Side-chain replacements in a nanobody against NifW

The target is the nitrogenase-stabilizing/protective protein NifW from Anaeromyxobacter.

Target sequence: MGRALEAVRKLDLPRLFAYFGVEADLQRVEASRPAIAARFDAEVRELVRLCPALRERERFTLLREALRLAYEVGTRTVEGAGAAR

Starting nanobody, numbered sequentially along the chain: QVQLVESGGGLVQAGGSLRLSCAASERTFNRWSMGWFRQAPGKEREFVAAILLRIGYTDYADSVKGRFTISRDNNKNTISLQMNSLKPEDTAVYYCAARRFLDSSYSEGTFDHWGQGTQVTVSS

This is the structural model for those sequences.
Amino acid sequence: MGRALEAVRKLDLPRLFAYFGVEADLQRVEASRPAIAARFDAEVRELVRLCPALRERERFTLLREALRLAYEVGTRTVEGAGAAR
Amino acid sequence: QVQLVESGGGLVQAGGSLRLSCAASERTFNRWSMGWFRQAPGKEREFVAAILLRIGYTDYADSVKGRFTISRDNNKNTISLQMNSLKPEDTAVYYCAARRFLDSSYSEGTFDHWGQGTQVTVSS
């Protein structure tokens, strides 16, 4: 398996933001931790099915984008649908 | 909210070529993938081709591999479908579709935005 997927298996959520270089407010991460983790896990499960066809740089890029999406979705879910308006 | 607009459909002789385009209304909308589906009269809508917008990874239905090529132009927020060696069984309404979340399947239910469709007719 690739280096990025190994990092996903080994690192806790705050360290994953650092590893992938995704900007995040750590207080918001902790407030929304279960929602972020659940979405990220769902994205990772789908990405693993694509892994045989992907190069390591592509895996890193998709995992970074999956983490960014999970942060956006997870914080919006916890902070309410109208907060961003 | 993303809106998708297809163009490039028409009538063509068997063995001919057509190029479809799909323009998306928003570049900042974070979509994992876009793709093409088609629906022939009396049949279910079926997957044709998809592209992961961030990395350009492509996938195709077996029935079109080697004949169709999906591509993207991130600057114009557009995907295209080059269709070569067209057959009468390629006759269908072709739909552009997009989805927010990653999914390894290409069932139509995993796509959350759809265009209105463009007719492609291949005569023998």
């Amino acid at each position: 398996m690739g280096r990025a997927l190994e990092a996903v298996r080994k690192l806790d959520l705050p360290r994953l933001f650092a590893y992938f270089g995704v900007e995040a407010d750590l207080q918001r991460v902790e407030a929304s931790r279960p929602a972020i983790a659940a979405r990220f896990d769902a994205e990772v499960r789908e990405l693993v099915r694509l892994c045989p066809a992907l190069r390591e740089r592509e895996r890193f890029t998709l995992l970074r984008e999956a983490l960014r999406l999970a942060y956006e979705v997870g914080t919006r879910t916890v902070e309410g649908a109208g907060a961003a308006r | 909210q993303v809106q998708l607009v297809e163009s490039g459909g028409g009538l063509v002789q068997a063995g001919g070529s057509l190029r479809l385009s799909c323009a998306a209304s928003e570049r900042t909308f974070n979509r994992w993938s876009m793709g093409w589906f088609r629906q022939a009269p009396g049949k279910e809508r079926e997957f044709v081709a998809a592209i992961l917008l961030r990395i350009g990874y492509t996938d195709y239905a077996d029935s079109v591999k080697g004949r169709f090529t999906i591509s993207r132009d991130n600057n114009k927020n557009t995907i295209s479908l080059q269709m070569n060696s067209l057959k009468p069984e390629d006759t269908a309404v072709y739909y552009c579709a997009a989805r927010r979340f990653l999914d390894s399947s290409y069932s139509e239910g995993t796509f959350d935005h759809w265009g209105q469709g463009t007719q492609v007719t291949v005569s023998s």

All structures and binding changes here are computed predictions, not measurements.

The first mutant, F101Q+L102Y, weakens the modelled interaction. In the starting nanobody's CDR3, F101 rests against target R39, E43, L69 and V73, while L102 lies against target E46, L47 and L50 and hydrogen-bonds through its backbone to E43. The mutant has no reliable predicted pose. Both replacements add polarity where nonpolar packing may matter, but their effects cannot be separated. The start remains the working design until a mutant improves on it.

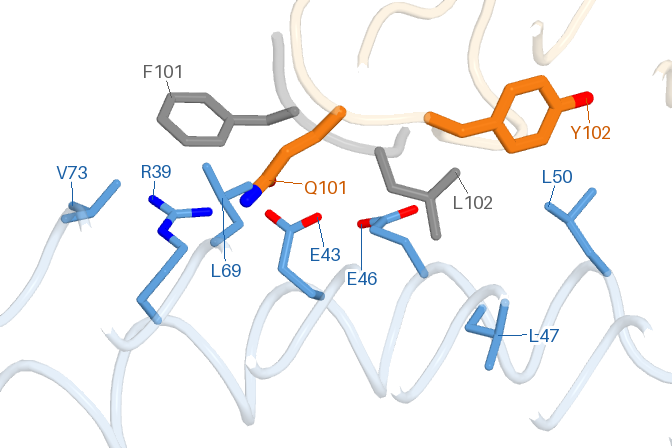
F101Q+L102Y laid onto the earlier pose, with old side chains gray, new ones orange and target residues, including E43, L47 and L69, blue. The close-ups each come from a single predicted structure, whose polar contacts are dashed; the discussion ignores those that don't recur across predictions.

With L102M alone, the modelled interaction also gets weaker. Methionine is still hydrophobic, but the complex cannot be placed with confidence. Perhaps branched leucine fits against target L47 and L50 better than a longer, more flexible chain does.

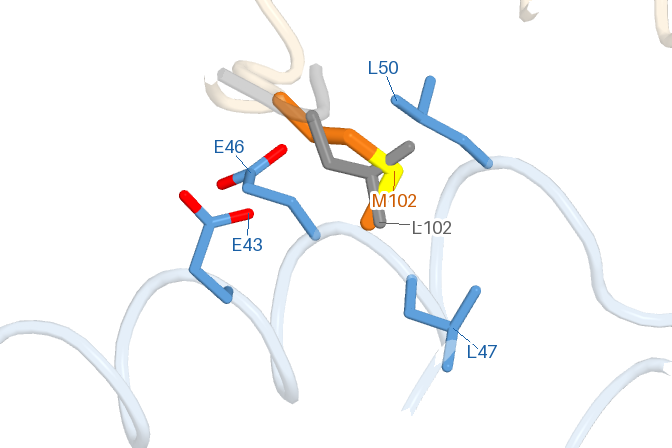
L102M beside target E43, E46, L47 and L50.

N30Y+F101N gives a weaker predicted interaction. Binder N30, in CDR1, only grazes target L69 and E72, whereas F101 is well engaged. Trading that ring for a short amide is a plausible cost, although with paired replacements and no dependable pose, the new tyrosine could also be responsible.

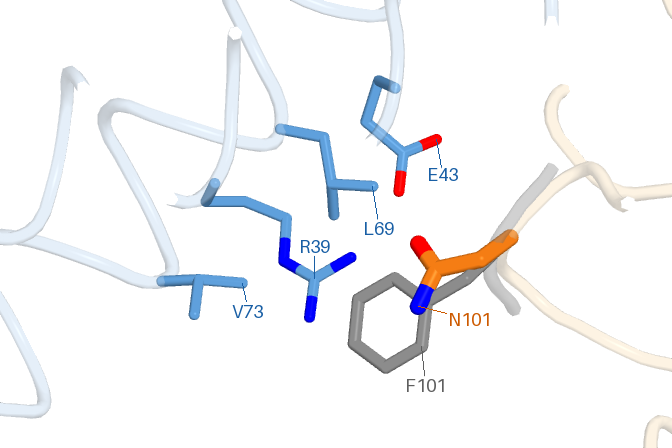
F101N laid onto the earlier pose, with target R39, E43, L69 and V73.

S104P lowers the modelled binding strength. In CDR3, S104 hydrogen-bonds to target E46 and R49, and its backbone also bonds to E46. Proline has neither a hydroxyl nor a backbone NH, so it probably cannot sustain this network, though its own contacts are uncertain.

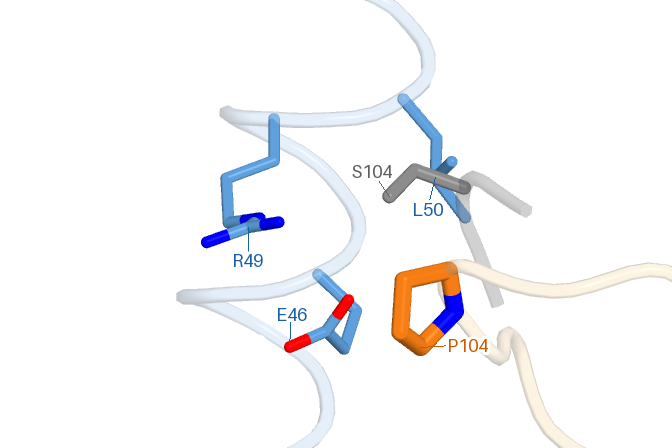
S104P near target E46, R49 and L50.

For W32F+I55N, the modelled interaction comes out weaker. W32 in CDR1 hydrogen-bonds to target E43 and leans on L62, E65 and A66, while I55 in CDR2 sits against target E58, T61 and L62. No trustworthy pose emerges. Phenylalanine lacks the indole's hydrogen-bond donor and asparagine gives up nonpolar surface, and either loss could matter.

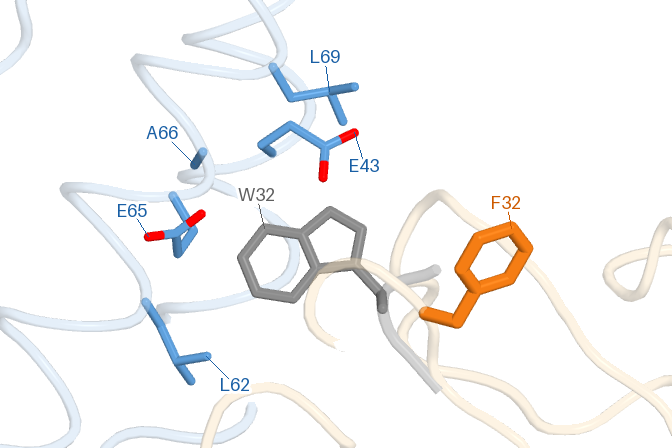
W32F laid onto the earlier pose, with target E43, L62, E65, A66 and L69.

D103L weakens the predicted interaction. Binder D103, in CDR3, puts a negative charge close to that of target E46. Leucine removes the charge, yet yields no convincing pose, which suggests that a bulky hydrophobic group brings problems of its own here.

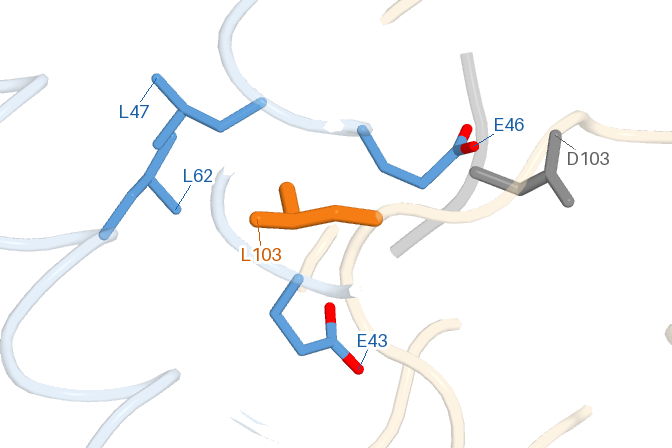
D103L with target E43, E46, L47 and L62.

After I55L, the modelled interaction is weaker. The replacement keeps size and hydrophobicity but moves the branch point. The new geometry is uncertain, so one can only infer that the target surface at E58, T61 and L62 prefers isoleucine's shape.

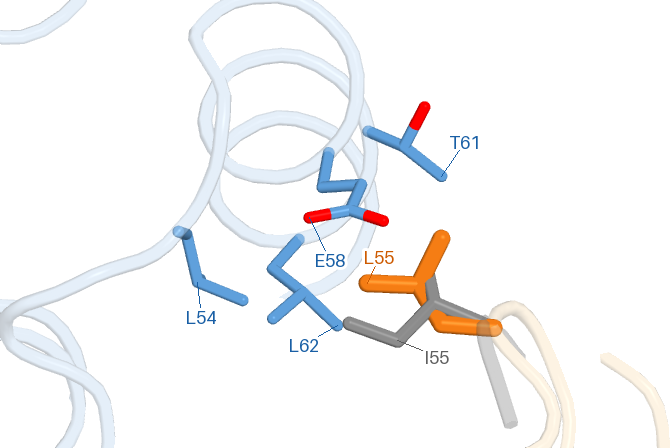
I55L among target L54, E58, T61 and L62.

R100N reduces the predicted binding strength. Binder R100, in CDR3, sits near the like-charged target R76 but also lies against target L69. Losing the long chain's packing may outweigh any relief from repulsion, though there is no reliable pose to confirm it.

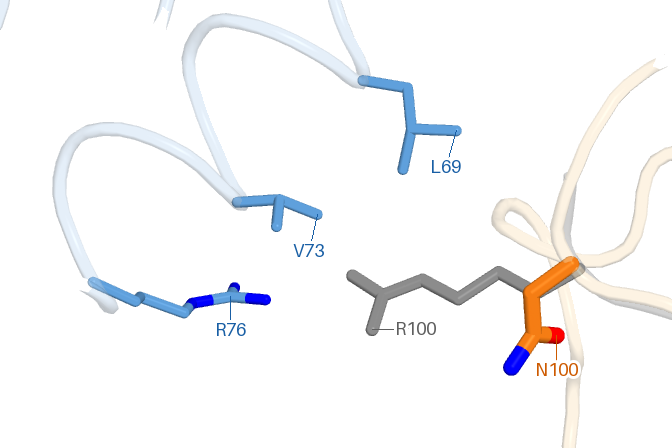
R100N near target L69, V73 and R76.

D103S makes the modelled interaction stronger. The like-charge pairing with target E46 disappears, and serine only brushes E46 and L50. Elsewhere, binder W32 gains contact with target L69. Given the leucine result, the likely benefit is removing the charge while keeping the side chain small and polar. This mutant becomes the working design.

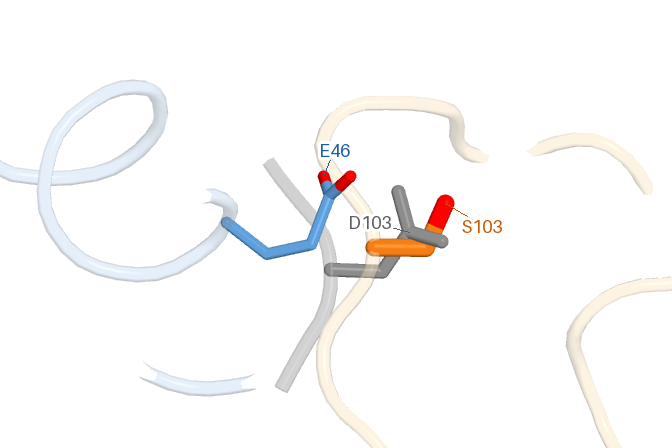
D103S next to target E46.

With S103F, the modelled interaction gets much weaker. A large ring replaces a serine that only skims target E46 and L50, and the binding pose becomes uncertain. As with leucine, the position seems poorly suited to hydrophobic bulk, and S103 stays.

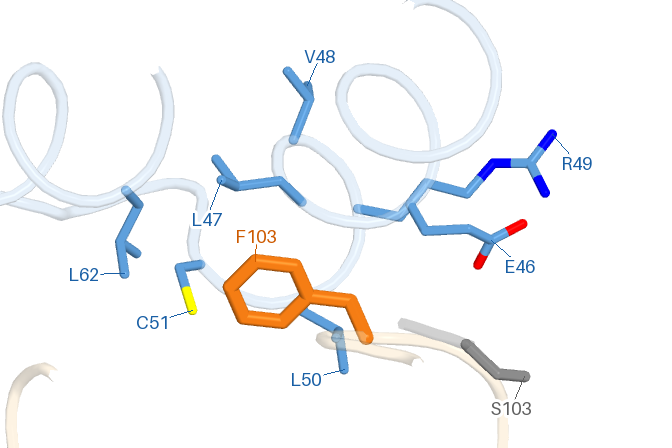
S103F laid onto the earlier pose, with target residues including E46, L47, R49 and L50.

Y57I+F101R greatly weakens the predicted interaction. In the working design, Y57 of CDR2 touches target C51, and F101 still occupies its original patch. The mutant cannot be placed reliably. Arginine would bring positive charge near target R39 and the nonpolar L69 and V73, but losing the ring at binder position 57 may also contribute.

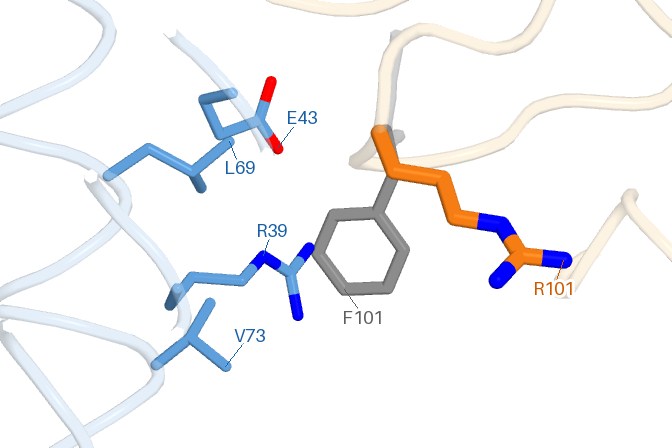
F101R with target R39, E43, L69 and V73.

Y57T+Y106M leaves the modelled interaction far weaker too. It removes the ring that meets target C51, along with a CDR3 tyrosine that lightly touches target L50. Lost aromatic packing is a reasonable guess, but no dependable pose shows what the new side chains do.

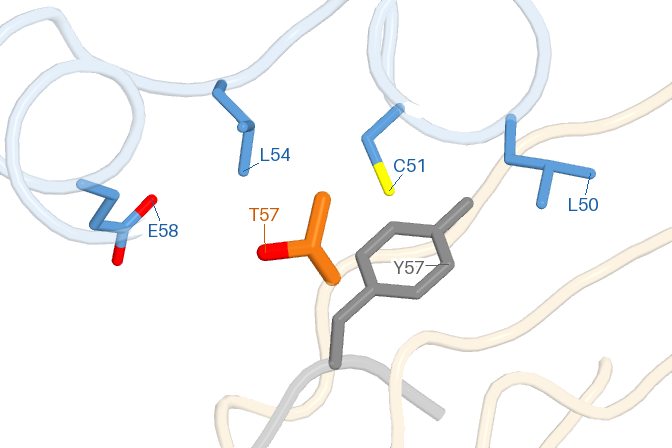
Y57T near target L50, C51, L54 and E58.

Under L102E+Y106V, predicted binding weakens sharply. Binder L102 rests on target L47 and L50, with its backbone bonded to E43. Glutamate would put a negative charge beside those leucines and near target E43 and E46, which looks unfavorable. The pose is unresolved, however, and the share due to Y106V is unknown.

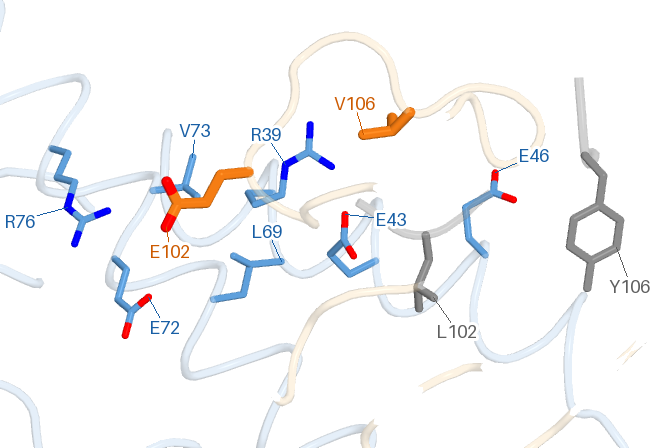
L102E+Y106V laid onto the earlier pose, with target residues including R39, E43, E46 and L69.

R54I+F101Y strengthens the modelled interaction. In CDR2, R54's packing and salt bridge with target E65 give way to contact between I54 and target T61. Binder Y101 keeps the ring against target R39, E43 and L69, though no longer V73.

Other contacts shift as well. Binder R31 now lies against target E65 and forms a salt bridge with E72, and binder L52 meets target L62. Meanwhile, binder W32 loses its hydrogen bond to target E43 and its packing with L62 and E65. The gain may come from this wider rearrangement, and neither replacement can take the credit alone. Both join D103S in the working design.

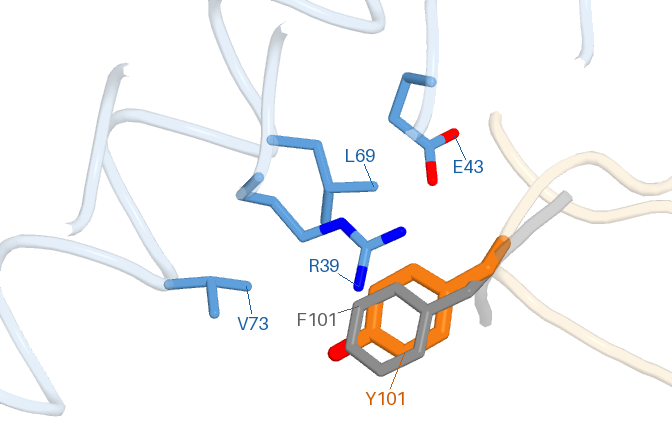
F101Y beside target R39, E43, L69 and V73.

Y101W makes the modelled interaction weaker. Tryptophan retains the contacts with target R39, E43 and L69 and reaches V73 as well, so the contacts do not explain the loss. Touching more of the target need not mean a better fit.

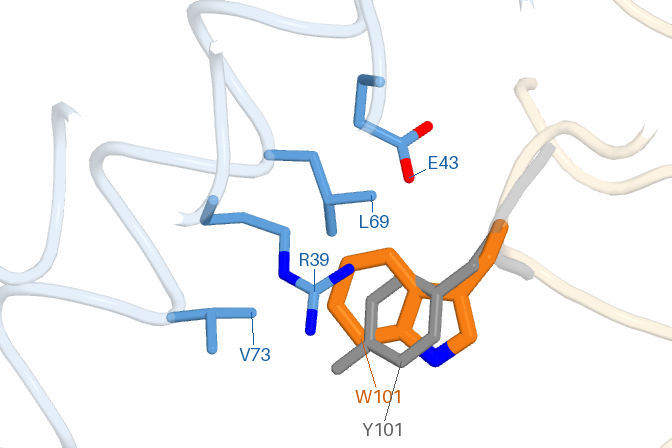
Y101W with target R39, E43, L69 and V73.

With L52I, the modelled interaction gets stronger. Leucine at this CDR2 position sits against target L62, whereas isoleucine makes only glancing contact with L50 and L62. These lighter contacts offer no clear explanation, although the different branching might help the loop settle. L52I is carried forward into the working design.

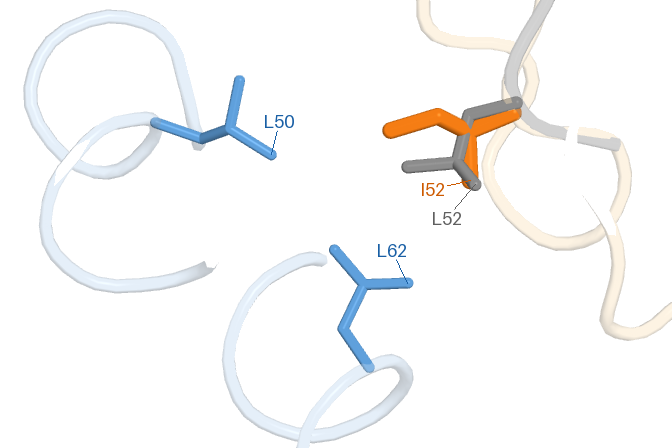
L52I near target L50 and L62.

Y101S produces a much weaker modelled interaction. Serine loses target R39 and L69 and scarcely reaches E43. Binder S104 also loses its hydrogen bonds to target E46, and binder Y57 leaves target A53. New contacts from binder I55, Y57 and L102 to target L54, L50 and E65, respectively, do not compensate. The ring at 101 appears to help hold the wider interface in position.

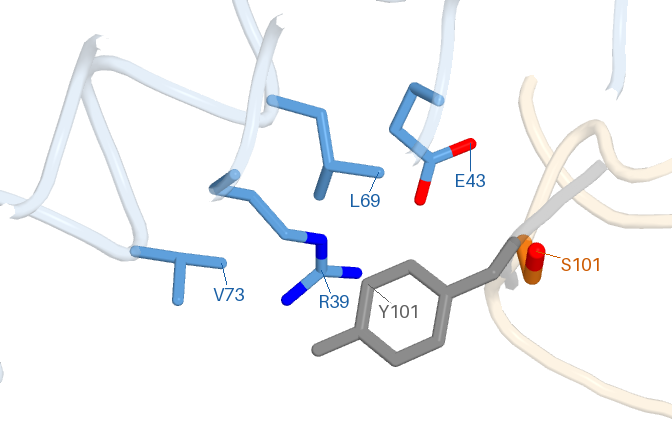
Y101S among target R39, E43, L69 and V73.

I54T+S104K weakens the predicted interaction. Binder I54 touches target T61 and E65 in the working design, and threonine keeps only E65. Binder K104 preserves the backbone bond to target E46 and lies along R49 and L50, but serine's side-chain bond to E46 is gone, with no salt bridge in its place. Either lost contact could account for the result.

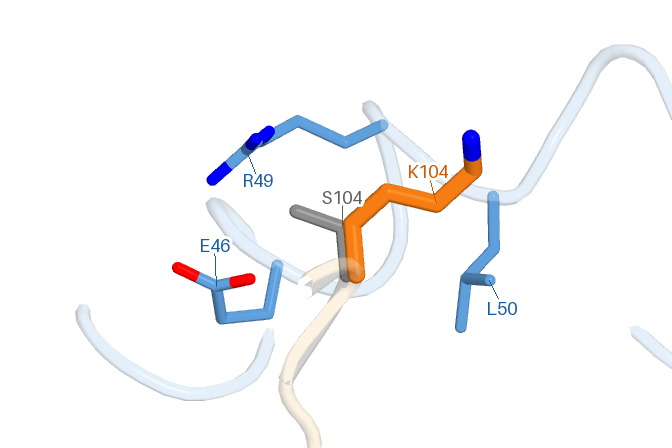
S104K beside target E46, R49 and L50.

For Y57G, the modelled interaction is far weaker. Binder Y57 rests against target A53 and L54 in the working design. Glycine removes the side chain and may loosen CDR2, either of which could explain why no credible pose is found.

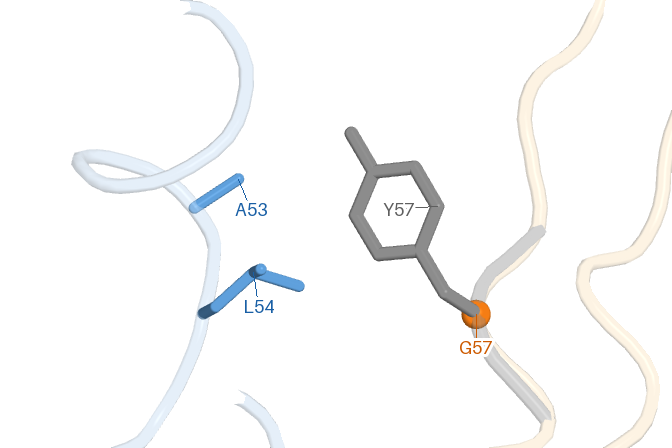
Y57G laid onto the earlier pose, with target A53 and L54.

The best design overall is L52I+R54I+F101Y+D103S. Its modelled interaction is much stronger than that of the start, and its interface is predicted with moderate confidence.

Final sequence: QVQLVESGGGLVQAGGSLRLSCAASERTFNRWSMGWFRQAPGKEREFVAAIILIIGYTDYADSVKGRFTISRDNNKNTISLQMNSLKPEDTAVYYCAARRYLSSSYSEGTFDHWGQGTQVTVSS

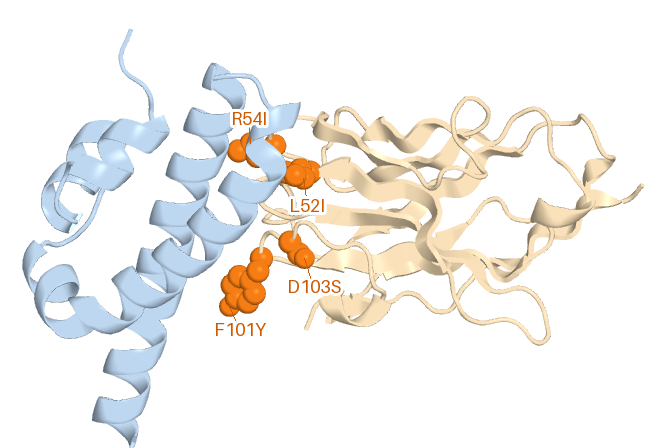
The final complex, with the target pale blue, the nanobody pale orange and side chains that differ from the start as orange spheres.

Against this largely helical face of NifW, the predictions favor a CDR3 with an aromatic ring at 101 against target R39, E43 and L69, where tyrosine does better than tryptophan and far better than serine. Around it, they favor arginine at 100 against target L69, leucine at 102 against target L47, a small uncharged residue at 103, and serine at 104 to hydrogen-bond with target E46.

In CDR2, they favor isoleucine at 52, isoleucine at 55 against target E58, T61 and L62, and tyrosine at 57 over target A53 and L54. Binder I54 is supported only in combination with Y101, a pairing that also brings CDR1's R31 into a salt bridge with target E72. The predictions argue against negative charge or hydrophobic bulk at binder position 103, proline at 104, and stripping the rings from 57 or 101. Even conservative replacements deserve individual checks, since exchanging leucine and isoleucine changes the predicted binding at both 52 and 55.